Target, a sugar ABC transporter substrate-binding protein from Actinomycetes: MRSRQSYRTEQVEQDKNVHPKQEPSFLPLTVGVAQSAATGSALLRERVGEVRRCAEAADSAAAGCWAALLGGCQSAERKDLPSRLRALVEATSGYVGAGCWAVSPHRRRVAEAQLRINDAVREGDGAEFAEAFVGYDQAIATAVVSVQSNVESPTP

Starting minibinder: SARSPEEHARLVAGMRAAFRAFRRRPAGRGLSDDDVREVESALDEFERSPNIRRVAYVMFRVFARR

All structures and effects on binding described here are computed predictions, not measurements.

## Step 1: R54I+R66F

Does R54I+R66F improve binding, or is it a liability?

Prediction: It's a major liability. Binder R54 has no steady target contact, while R66 forms a salt bridge with target E131 that phenylalanine cannot make. The variant has no reliable placement on the target, and neither edit can be blamed alone.

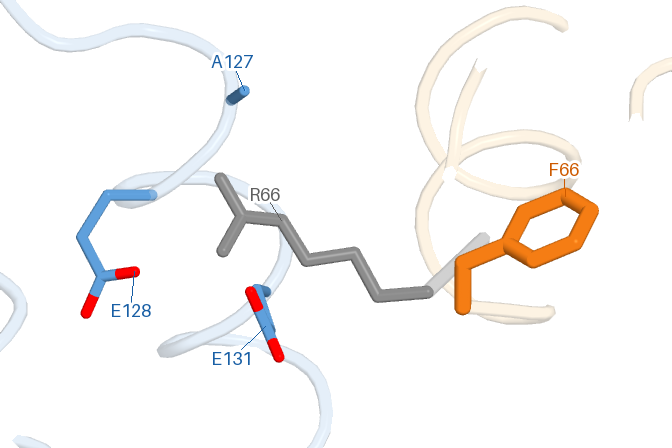
R66F near target A127, E128 and E131, with the old side chain gray, the new one orange and target residues blue. Dashes in these pictures mark polar contacts in a single prediction; the text counts only contacts that most of the models share.

## Step 2: Y57K

Does Y57K raise, lower or preserve binding?

Prediction: It lowers it sharply. Y57, in binder helix 4, rests against target P24, and with lysine no convincing complex emerges. An aromatic ring probably suits proline better than a flexible, charged chain does.

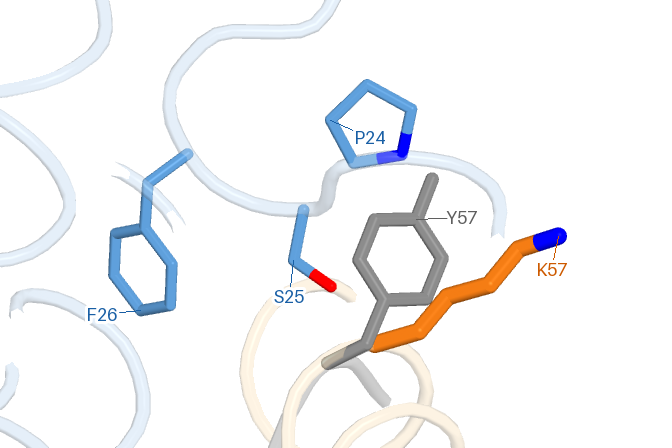
Y57K beside target P24, S25 and F26.

## Step 3: M15F+A18N

Can M15F+A18N be regarded as beneficial for engaging the target?

Prediction: Yes, highly beneficial. In binder helix 1, F15 keeps methionine's contacts with target A67 and L70, adds G71, and makes a backbone-to-backbone hydrogen bond with L70. Binder N18 touches L70, as alanine did, and also hydrogen-bonds to its backbone. Either edit may drive the gain, and both enter the current lead.

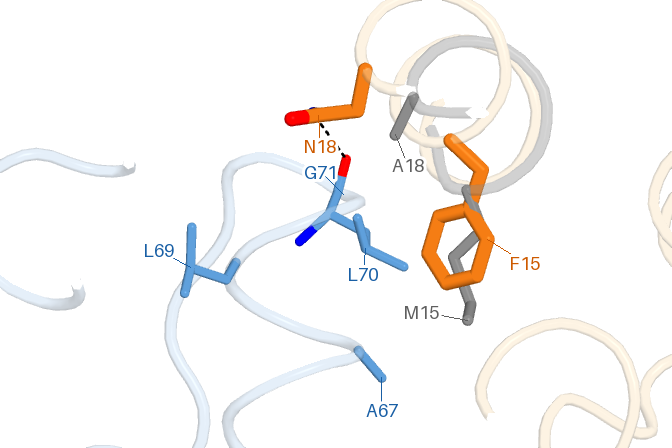
M15F+A18N beside target A67, L70 and G71.

## Step 4: L11Q+F15M

Does L11Q+F15M help binding, or is it a liability?

Prediction: It's a liability. Binder L11 only grazes target G71 and C73, whereas Q11 packs against C73 and hydrogen-bonds to the A67 backbone. However, binder M15 retains only the packing against target L70, a loss that may outweigh the new bond.

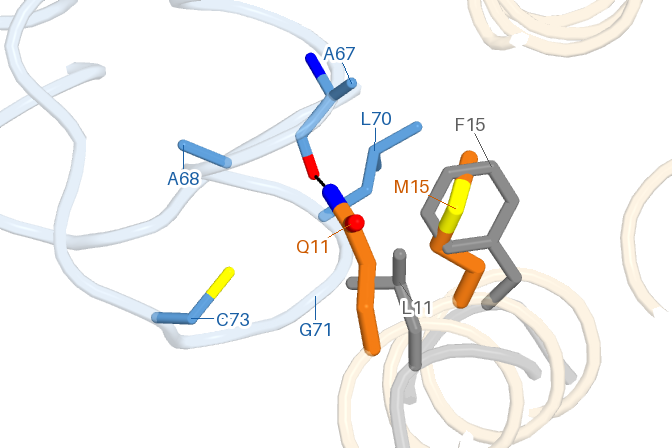
L11Q+F15M near target A67, L70, G71 and C73.

## Step 5: F60L

Is binding raised, lowered or preserved by F60L?

Prediction: It is greatly lowered. F60, in binder helix 4, nestles among target F26, W66, F129, A130 and F133. The leucine variant cannot be placed with confidence, suggesting that a shorter, branched side chain fits this aromatic pocket poorly.

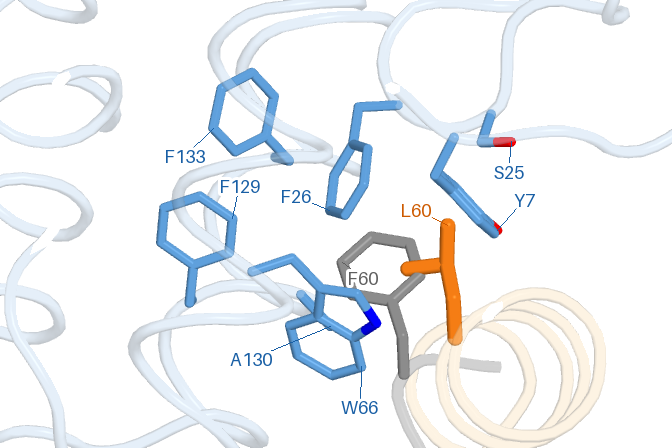
F60L among target F26, W66, F129, A130 and F133.

## Step 6: N18M+F63L

Is N18M+F63L beneficial for engaging the target?

Prediction: No, it is very detrimental. Binder N18 hydrogen-bonds to the backbone of target L70, and binder F63 lies against target W66, G126 and A127. With both the amide and the ring gone, no dependable binding mode appears, and either loss could be responsible.

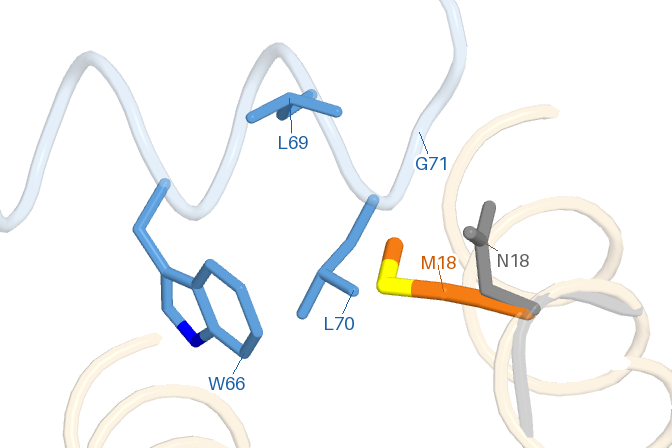
N18M, overlaid on the earlier design's pose, near target W66, L70 and G71.

## Step 7: F60Y+F63V

Is F60Y+F63V an improvement or a liability?

Prediction: It's a severe liability. Tyrosine adds a hydroxyl where binder F60 meets a hydrophobic pocket, and valine removes the ring that covers target W66, G126 and A127. Both could hurt, but the modelled complex is too uncertain to show new contacts.

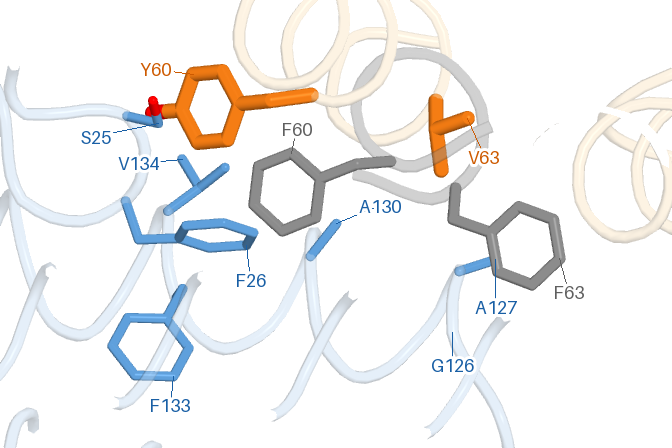
F60Y+F63V near target F26, G126, A127, A130 and F133.

## Step 8: R53K+F60L

Does R53K+F60L raise, lower or preserve binding?

Prediction: It lowers it substantially. Binder K53 forms a salt bridge with target E23, which arginine only brushed. Binder L60 keeps target F26 and W66 but trades F129, A130 and F133 for the loop residues P24 and S25. The salt bridge apparently cannot rescue F60L, already costly alone.

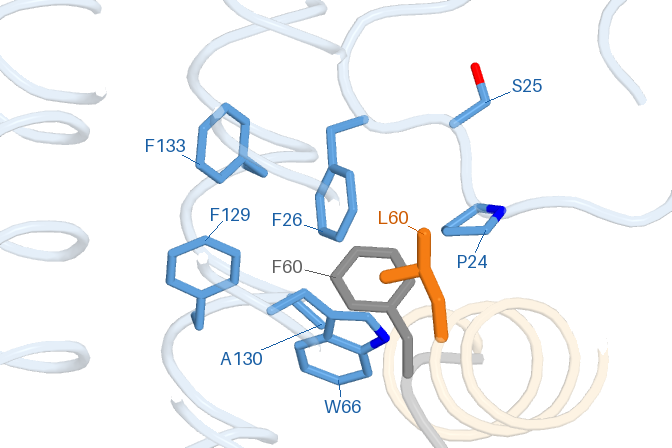
F60L among target P24, S25, F26, W66 and F133.

## Step 9: R25M

Can R25M be considered beneficial for binding?

Prediction: No, it is detrimental. In this binder loop, methionine keeps arginine's packing against target A127 but loses the salt bridge with D125. The positive charge seems useful beside this acidic stretch.

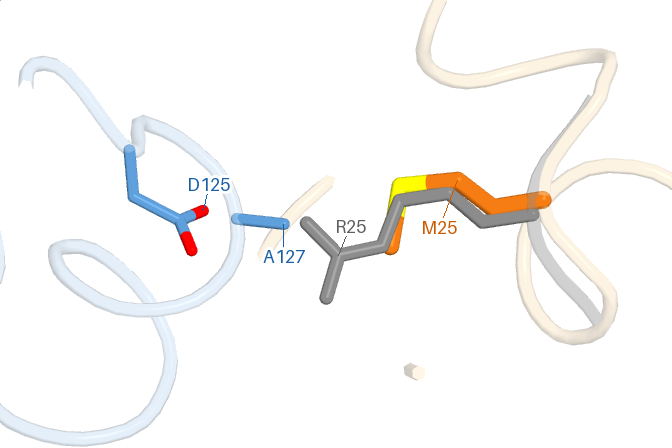
R25M beside target D125 and A127.

## Step 10: F60R

Does F60R improve binding, or is it a liability?

Prediction: It's a major liability. The variant finds no credible fit on the target. The aromatic pocket around binder F60 probably cannot repay the cost of burying a charge.

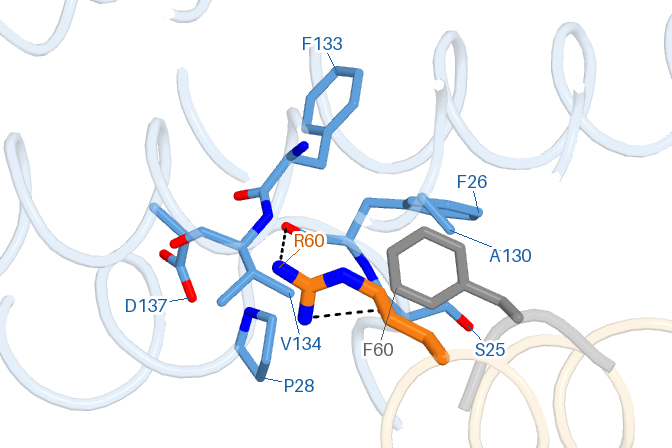
F60R near target F26, A130, F133 and D137.

## Step 11: A64L

Does A64L strengthen, weaken or preserve binding?

Prediction: It weakens it. At the end of binder helix 4, leucine keeps alanine's contact with target A130 and also reaches V134. Yet binder I52 loses target A67, and binder F60 gains target P24 but loses F129. The added bulk may unseat the helix.

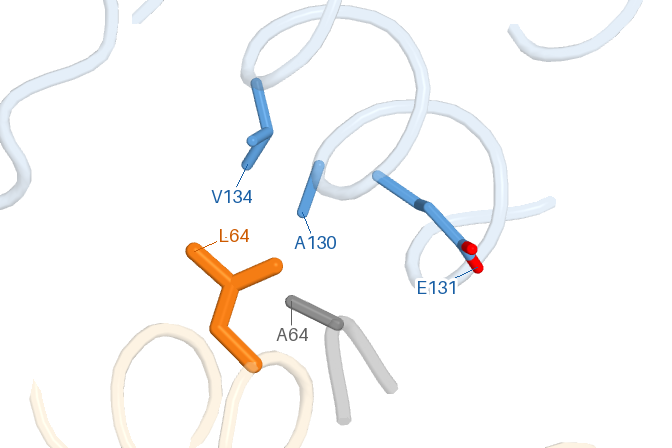
A64L beside target A130, E131 and V134.

## Step 12: L43I+R53L

Does L43I+R53L benefit engagement of the target?

Prediction: No, it is detrimental. Position 43, in binder helix 3, has no lasting target contact either way, while position 53 goes from grazing target E23 to grazing A63. The binder shifts, losing some packing and the hydrogen bond from its N18 to target L70. Either edit could cause this movement.

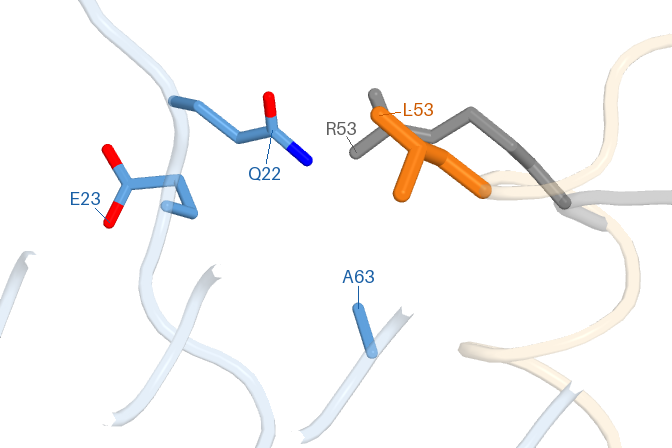
R53L near target Q22, E23 and A63.

## Step 13: G14N+L31A

Does G14N+L31A improve binding, or is it a liability?

Prediction: It improves binding. G14, in binder helix 1, hardly reaches target L70 and G71, whereas N14 presses against G71 and hydrogen-bonds to its backbone. Binder loop position 31 has no steady target contact before or after. Although packing against target A67 and A130 thins elsewhere, the new bond plausibly explains the gain, but the edits are not tested separately. Both join the current lead.

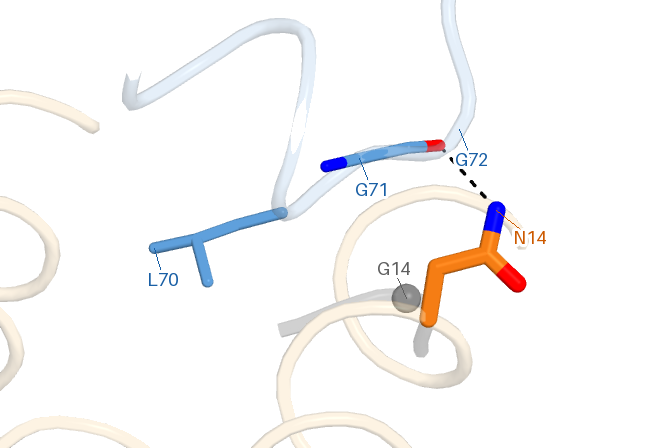
G14N beside target L70, G71 and G72.

## Step 14: S32T

Is binding raised, lowered or preserved by S32T?

Prediction: It is lowered. Neither residue at this binder loop position touches the target consistently. Binder F60 loses contact with target F133, but the contacts offer no direct explanation.

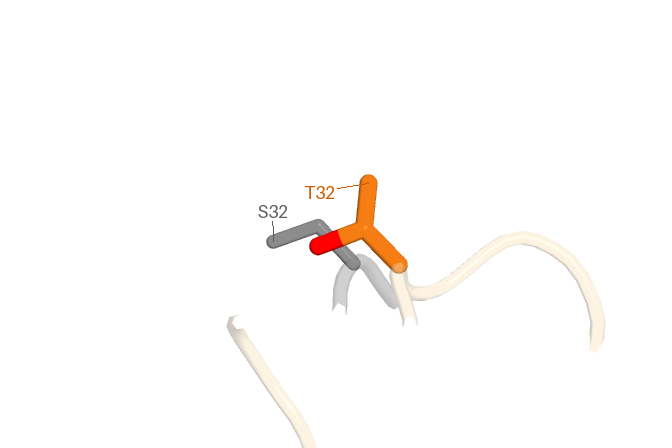
S32T, with no target residue close enough to be drawn.

## Step 15: F60M

Can F60M be regarded as beneficial for engaging the target?

Prediction: No, it is roughly inconsequential. Binder M60 keeps contact with target S25, F26, W66 and A130 while giving up F129 and F133. Uncharged, unbranched and flexible, methionine may adapt to the pocket where leucine and arginine cannot. The current lead keeps F60.

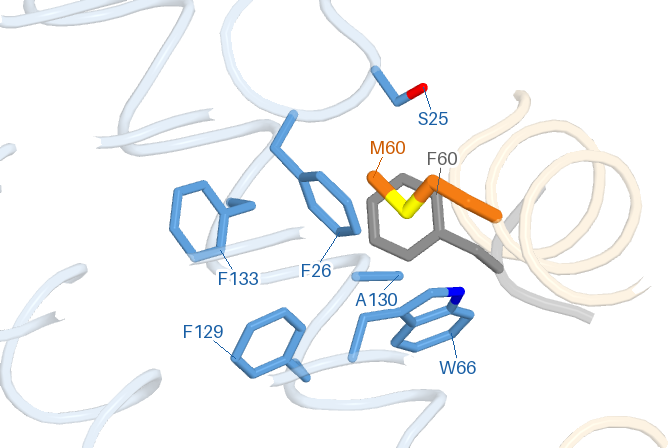
F60M among target S25, F26, W66, F129, A130 and F133.

## Step 16: L11Q

Is L11Q an improvement or a liability?

Prediction: It's an improvement. Like leucine, binder Q11 rests against target G71. Elsewhere, binder N18 gains a hydrogen bond to the backbone of target G124, while binder F60 loses target F133, so the benefit may be indirect. This also points to F15M as the likely problem in step 4, although the background differs. L11Q joins the current lead.

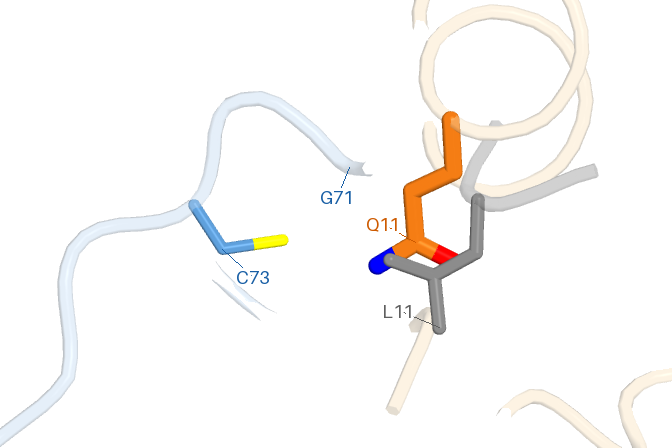
L11Q beside target G71 and C73.

## Step 17: I52W

Does I52W raise, lower or preserve binding?

Prediction: It lowers it sharply. In binder helix 4, tryptophan keeps isoleucine's contact with target A67 and adds A63, but binder N18 loses its bond to target G124. The large ring may disturb how the binder sits.

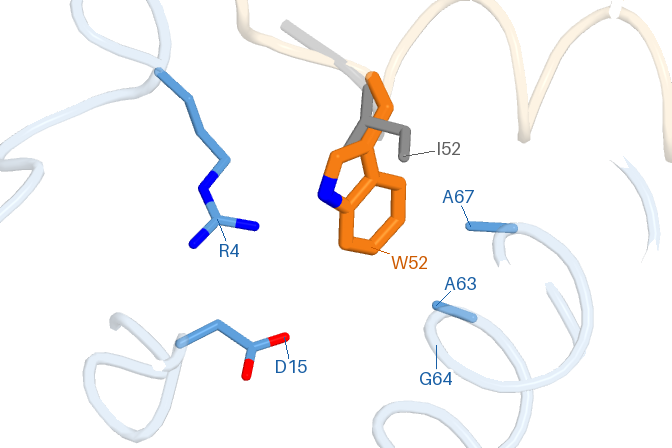
I52W near target A63, G64 and A67, with the old binder overlaid on the new pose.

## What the target wants

The best design overall comes from step 16 and carries L11Q+G14N+F15's parent edit M15F, together with A18N+L31A. It is predicted to bind far better than the starting design, with a confidently modelled interface.

Final sequence: SARSPEEHARQVANFRANFRAFRRRPAGRGASDDDVREVESALDEFERSPNIRRVAYVMFRVFARR

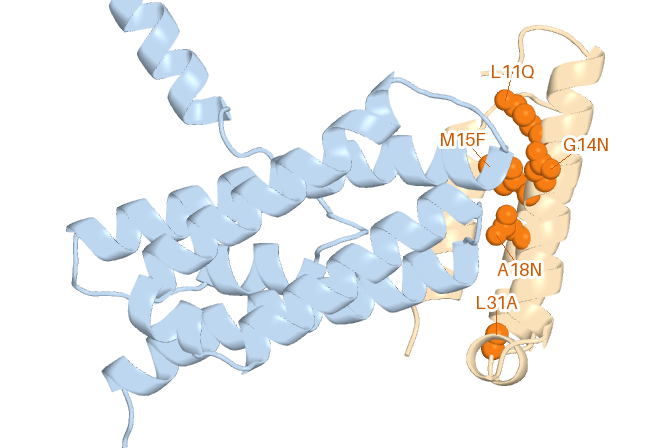
The final complex, with the target pale blue, the binder pale orange and side chains that differ from the start as orange spheres.

Along binder helix 1, the predictions favor phenylalanine at 15 against target L70 and G71, surrounded by amides: Q11, N14 and N18. In the final model, binder N14 hydrogen-bonds to the backbone of target G71, and binder N18 to those of target G124 and G126. Of these edits, only L11Q is tested alone. In the following binder loop, arginine at 25 is favored, finally pairing with target E128 and E131.

Along binder helix 4, the predictions favor phenylalanine or methionine at 60, in the pocket around target F26, W66 and A130. They also favor keeping binder Y57, I52 and A64, and probably F63, which is changed only alongside other edits. They argue against leucine or arginine at 60, lysine at 57, and extra bulk at 52 or 64, even when the larger side chain touches more of the target.